The site on this bacterial CheW-like domain-containing protein poses a mixed chemical problem. Its exposed strands place hydrophobic side chains beside charged ones and open backbone groups, so a binder has to cover the greasy parts without stranding polar atoms away from water. The candidate is a 93-residue minibinder. Every structure, contact and binding outcome described here is predicted by computer rather than measured.

Target sequence: MLLLLFETSDGRYALDSRDVVEIIPLVIPKKITAGPAYMAGIINYRGEPVPIFDLCALADGTPCKHLYSTRIILVRYPLAAEREKLVGLIAERVTDVVKSDHTDLGSSGILIDEALNSSAAGSGNDEIIQRFDLQGIIPKDVVCELFKE

Starting binder: MRLTIIVRYRHRGETRTVTVTVELDPDRPRITLTGFDLEPGDEADFEVKDDDGRVLLSLSQELDFEDDTLNFFFRVPDGDDDVLYVARLRRRR

Predicted complex (target, then binder):
Amino acid sequence: MLLLLFETSDGRYALDSRDVVEIIPLVIPKKITAGPAYMAGIINYRGEPVPIFDLCALADGTPCKHLYSTRIILVRYPLAAEREKLVGLIAERVTDVVKSDHTDLGSSGILIDEALNSSAAGSGNDEIIQRFDLQGIIPKDVVCELFKE
Amino acid sequence: MRLTIIVRYRHRGETRTVTVTVELDPDRPRITLTGFDLEPGDEADFEVKDDDGRVLLSLSQELDFEDDTLNFFFRVPDGDDDVLYVARLRRRR
């Protein structure tokens, strides 16, 4: 499978590239008055309103830095009954697409990037890439309110 | 499948254009382009075309102060699916 590699404030992650619609530059979403702090707001993506969530804020409560590298990852977020909705995820860096056959990842979902092998001598734990599972990263009450689920 | 990648960038007021033809391999979605005189804050315009001249990606990005590369992501159809590729523009050291 092909994996998208990206970074947040708390680590490095891999996402199934089939769940990725597009990676776009950071645009400032329109804030929603009653939304949770980790919801950055809404953008207009090709005529559709798309909710944007900040992965750094979800991880440790502090928004992602607005660097030139900061991106919105547009994904197909899974809902009940095999439905899906378009959601944006802010990440501080989106770095690579790699082939992986790691279907046997445990509950930790730990990956070792082949390209990182040659440079990994300095800090083994810092080179660990965790599998990012879209299921359930947004609290269910927020999902229900946004998508009328 | 072959793509044409066109990179235009400015470095200290000089505009440079590099055109590369790449043979795609869906098992190797990373395309690394090297030898660019990019510095942090420099902007690169990036365009990807297929053999028919259809534009698959056209955008600009600036090199971050902590980075050695610009990463551009694009999808190319492959049968019933499409494949996500990354083109990585690595600056000259």

Mutations are always in the binder, and each variant is built from and compared with the incumbent, the best design so far.

Variant 1 makes D67E and V83I. Loop residue D67 forms a salt bridge with target R93, while V83, on strand 7, only grazes target L2. The pair is predicted to improve binding and is kept. E67 retains the bridge and also lies against R93, and I83 packs against L2, although binder D64 loses a hydrogen bond to the backbone of target S69. Extra reach at either position could explain the gain.

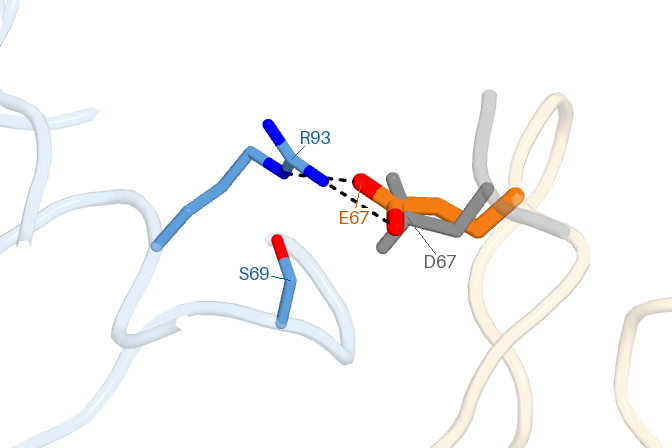
D67E near target S69 and R93, with the old side chain gray, the new one orange and target residues blue. In every panel, a dashed line is a polar contact in that particular model; the description keeps to bonds found in a majority of the models.

Variant 2 combines Q61L and E66D. Q61, on strand 5, hydrogen-bonds to target R71 and rests against it, whereas loop residue E66 has no steady partner. This is a far poorer predicted binder. L61 only brushes target P25, D66 skims target L67 and Y68, and binder E62 leaves Y68. Losing R71 or shortening the loop side chain may be responsible, but this variant cannot separate them.

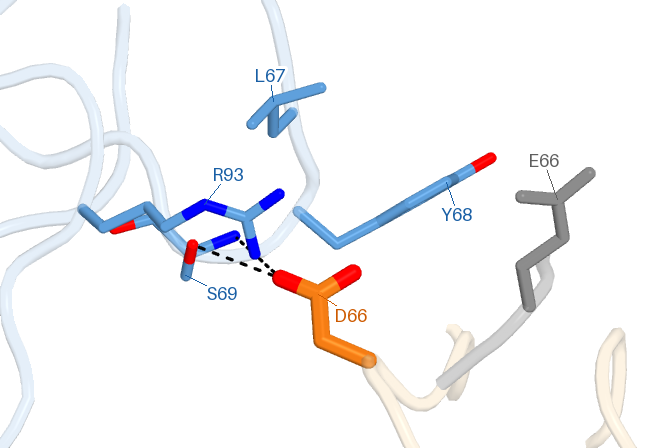
E66D near target L67, Y68, S69 and R93, with the old binder laid onto the new pose.

Variant 3 carries D64W and R75I. Loop residue D64 sits against target Y68 and S69 and bonds to the Y68 backbone. R75, on strand 6, bonds to the backbone of target S17 and V20. These mutations are expected to hurt badly. W64 keeps only packing with Y68, I75 meets target V21, and binder E67 loses target R93, though salt bridges form elsewhere. The cost may lie partly in trading backbone hydrogen bonds for bulk.

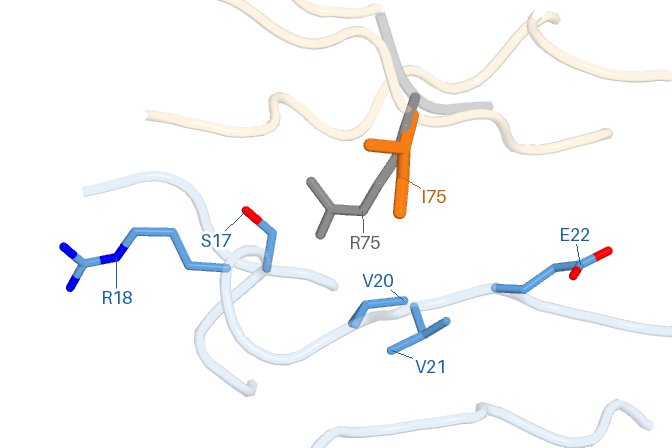
R75I beside target S17, R18, V20, V21 and E22.

Variant 4 introduces E62R on strand 5 and F65P in the following loop, where both old residues lean on target Y68. By the model, it is more likely to bind, and it becomes the incumbent. R62 stays on Y68 and P65 makes no steady contact, while binder D64 gains target L67 and recovers its bond to the S69 backbone. Proline may favor a loop shape that presents D64 well, though the charge reversal could also contribute.

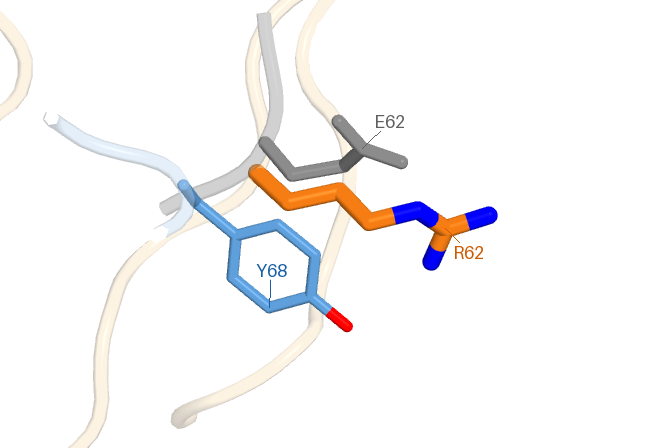
E62R next to target Y68.

Variant 5 tries D64Q and F73L. D64 now engages target L67, Y68 and S69, and F73, on strand 6, covers target L4, I23 and V94 through V97. Binding is predicted to be severely impaired. The model finds no reliable placement for the binder, so there are no new contacts to read. Leucine may underfill the hydrophobic patch, and glutamine may be too long for aspartate's hydrogen bonds.

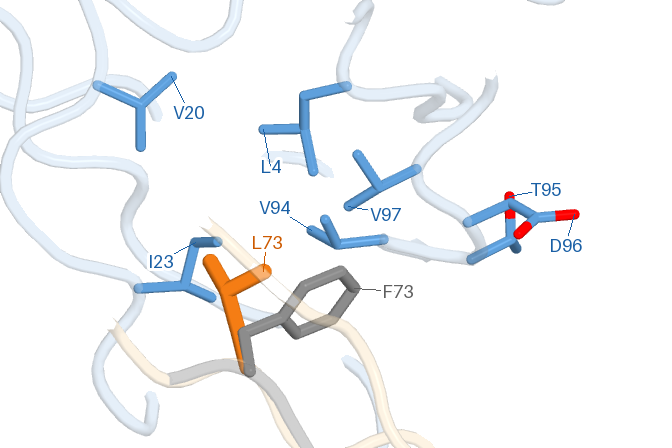
F73L laid onto the earlier design's pose, near target L4, I23, V94 and V97.

Variant 6 replaces two arginines through R30T and R75M. R30, on strand 3, pairs with target D96, and R75 bonds to the backbone of target S17 and V20. The change is predicted to be roughly neutral, so the incumbent stays. T30 hydrogen-bonds to D96 and the target V97 backbone, M75 makes only glancing contact with target V20 and V21, and the backbone of binder N71 bonds to target R71. The new bonds plausibly offset those lost.

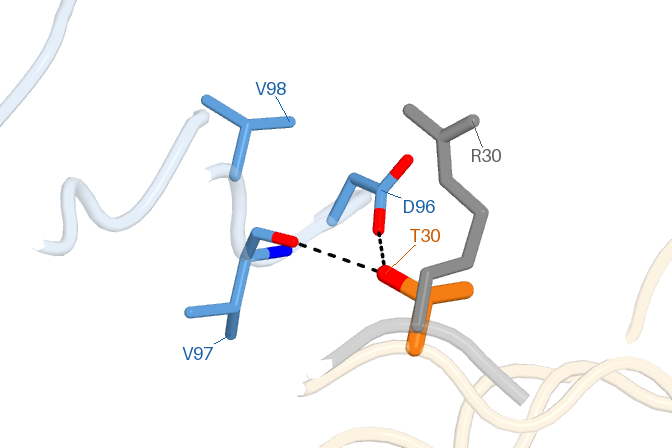
R30T with target D96, V97 and V98.

Variant 7 makes D64F and F73D, exchanging the aspartate at the target's Y68 loop and the phenylalanine on its hydrophobic patch. The model rates it far less likely to bind, and no trustworthy pose emerges. Both look like chemical mismatches, since a phenyl ring cannot replace aspartate's hydrogen bonds and a carboxylate is costly to bury among aliphatic side chains.

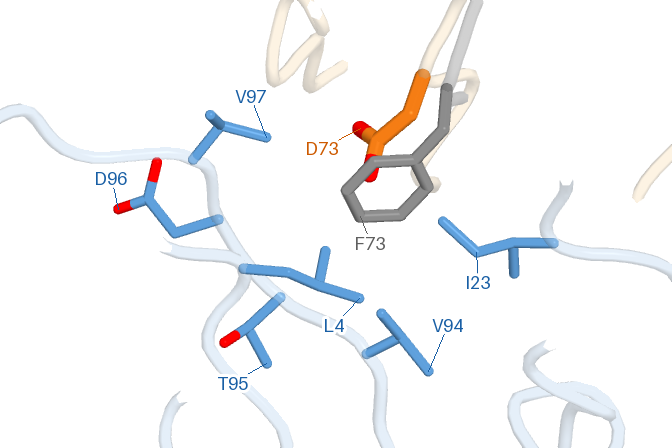
F73D laid onto the earlier design's pose, near target L4, I23 and V94 through V97.

Variant 8 pairs R62Y with L84I. R62 rests on target Y68, and L84, on strand 7, touches target S17 and V97. The combination is predicted to be strongly deleterious. Y62 still meets Y68, but I84 shifts to target V20, and binder D64 loses target L67 and its bonds to S69. Branching near the backbone may fit poorly at 84, or the tyrosine may disturb the neighboring loop.

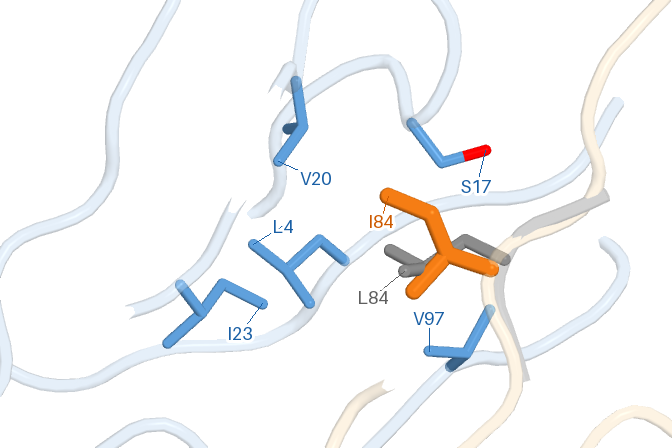
L84I among target L4, S17, V20, I23 and V97.

Variant 9 changes strand 5 with R62M and L63H. R62 packs against target Y68, which L63 hardly reaches. The result is a much poorer predicted binder. Both new residues meet Y68 much as before, while binder D64 loses target L67 and binder R88 loses its bond to the target T95 backbone. These modest shifts do not explain so large a drop.

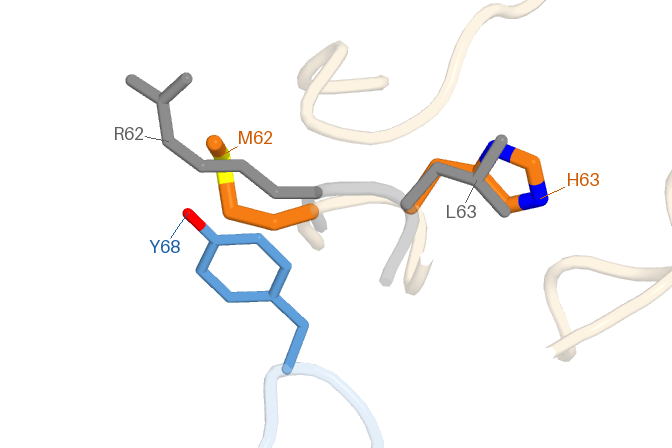
R62M and L63H beside target Y68.

Variant 10 brings Q61W and L84S, altering the glutamine bonded to target R71 and the leucine against target S17 and V97. Together they are expected to hurt greatly, and the binder cannot be placed with confidence. Tryptophan may crowd its surroundings, while serine probably leaves hydrophobic surface uncovered.

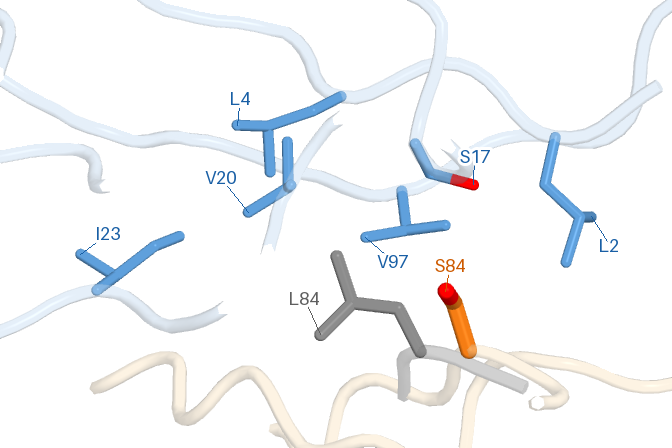
L84S with target L2, L4, S17, V20, I23 and V97.

Variant 11 makes R75N and R88E. R75 bonds to the backbone of target S17 and V20, while R88, on strand 7, pairs with target D96 and bonds to the T95 backbone. Predicted binding is about unchanged, and the incumbent stands. N75 bonds to the backbone of target V20 and V21, and E88 has no lasting contact. Binder R30 now packs against D96 and binder N71 takes up the T95 backbone, which may compensate.

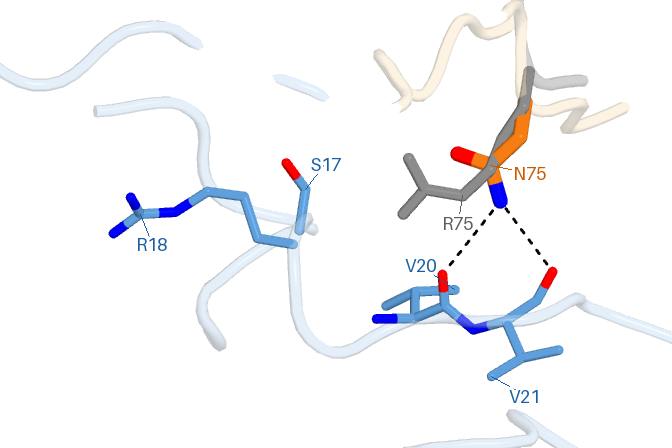
R75N near target S17, R18, V20 and V21.

Variant 12 combines L59Q and V86L. L59, on strand 5, has no stable target contact, and V86, on strand 7, lies against target D96 and V97. The mutations are predicted to be beneficial, and both carry forward. Q59 hydrogen-bonds to the target I23 backbone and packs against P25, while L86 keeps only D96. Binder D64 and N71 give up some contacts. The new amide anchor is a plausible source of the gain, although it is not tested alone.

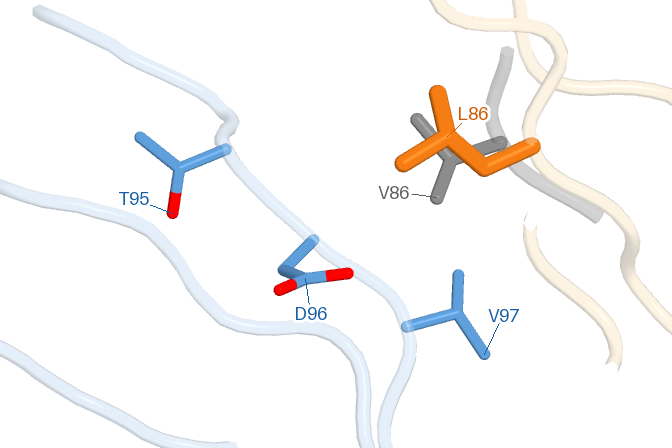
V86L beside target T95, D96 and V97.

Variant 13 carries P29K and L86S. Loop residue P29 sits on target L2 and V97, and L86 on target D96. By the model, binding becomes far less likely. K29 keeps proline's partners, and S86 bonds to D96 and touches V97, but binder N71 loses its bond to the target V94 backbone. With so much contact retained, the cause may be lost loop rigidity or lost hydrophobic bulk.

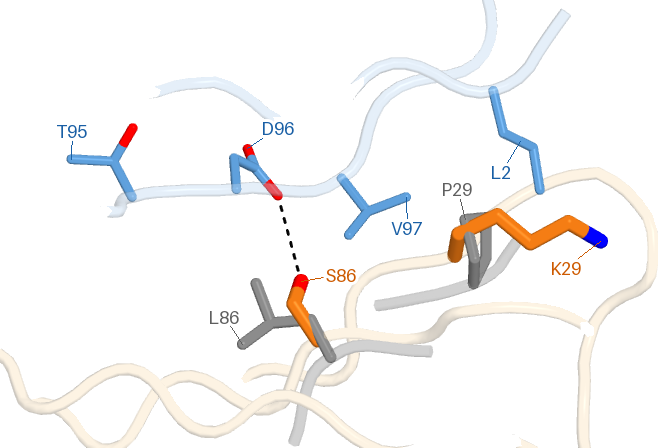
P29K and L86S with target L2, T95, D96 and V97.

Variant 14 tries L63Y and L86R, where the leucines respectively skim target Y68 and pack against target D96. This pair is predicted to impair binding. Y63 remains peripheral and R86 adds a salt bridge to D96, but binder D64 and N71 lose their bonds to the backbone of target Y68 and V94. Another charge at an already paired aspartate may not repay those losses.

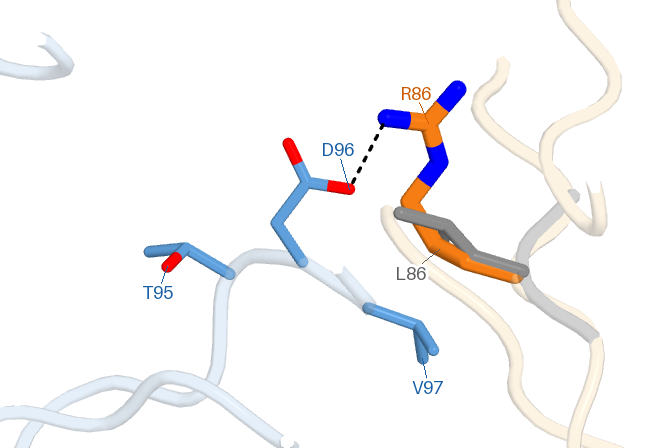
L86R near target T95, D96 and V97.

Variant 15 makes Q59M and L84M. Q59 holds the target I23 backbone and touches P25, and L84 meets target S17 and V97. It is a poorer predicted binder than the incumbent. M84 spreads onto target V20 and I23 as well, while M59 keeps P25 but loses the hydrogen bond. That bond may be worth more than the added packing.

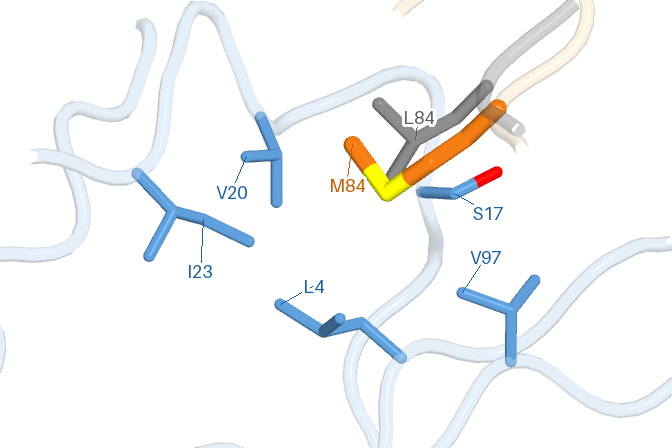
L84M among target L4, S17, V20, I23 and V97.

Variant 16 pairs Q61L with T69S. Q61 bonds to target R71, and T69, on strand 6, has no regular partner. The expected effect is about neutral, leaving the incumbent in place. L61 packs against target P25 and R71, and binder S69 still makes no steady contact. Packing apparently can replace this hydrogen bond, so the drop in variant 2 may reflect E66D or the different surrounding sequence.

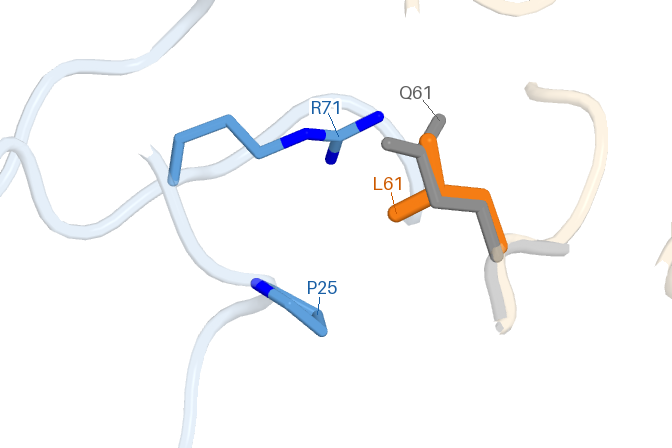
Q61L with target P25 and R71.

The best design overall is variant 12, which carries L59Q, E62R, F65P, D67E, V83I and V86L. It is a far better predicted binder than the start, and its interface is modelled with confidence.

Final binder: MRLTIIVRYRHRGETRTVTVTVELDPDRPRITLTGFDLEPGDEADFEVKDDDGRVLLSQSQRLDPEEDTLNFFFRVPDGDDDILYLARLRRRR

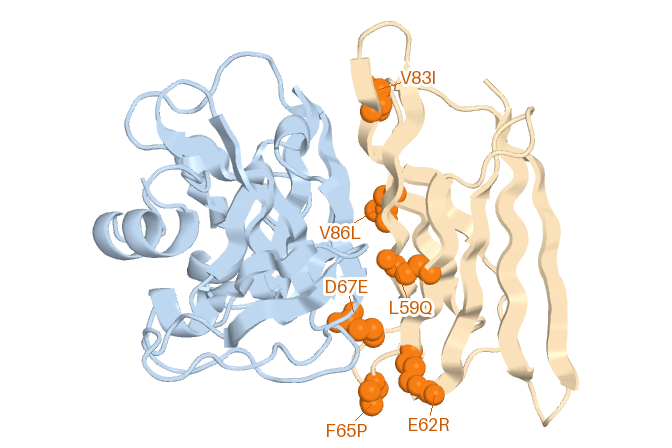
The final complex, with the target pale blue, the binder pale orange and side chains that differ from the start as orange spheres.

For this target, the predictions favor a hydrophobic center ringed by hydrogen bonds to the target backbone. At the center, binder F73 covers target L4, I23, V94 and V97, supported by leucines at binder positions 84 and 86 and proline at 29. Around it, a short acceptor, binder D64, suits the target's Y68 loop, and the amides of binder Q59 and N71 reach the backbone of target I23 and V94. Binder R62 lies on target Y68, while binder D27, E67 and R30 complement target K99, R93 and D96 in charge. Binder positions 30, 75 and 88 tolerate some replacements, as does 61 in one setting.

The predictions argue against small polar residues in the center, bulky aromatics at 64, and giving up the hydrogen bond at 59 for more packing. Every variant that changes D64, F73 or L84 is a poorer predicted binder, so these are the first residues to preserve, with the caveat that each is only tested alongside a second mutation.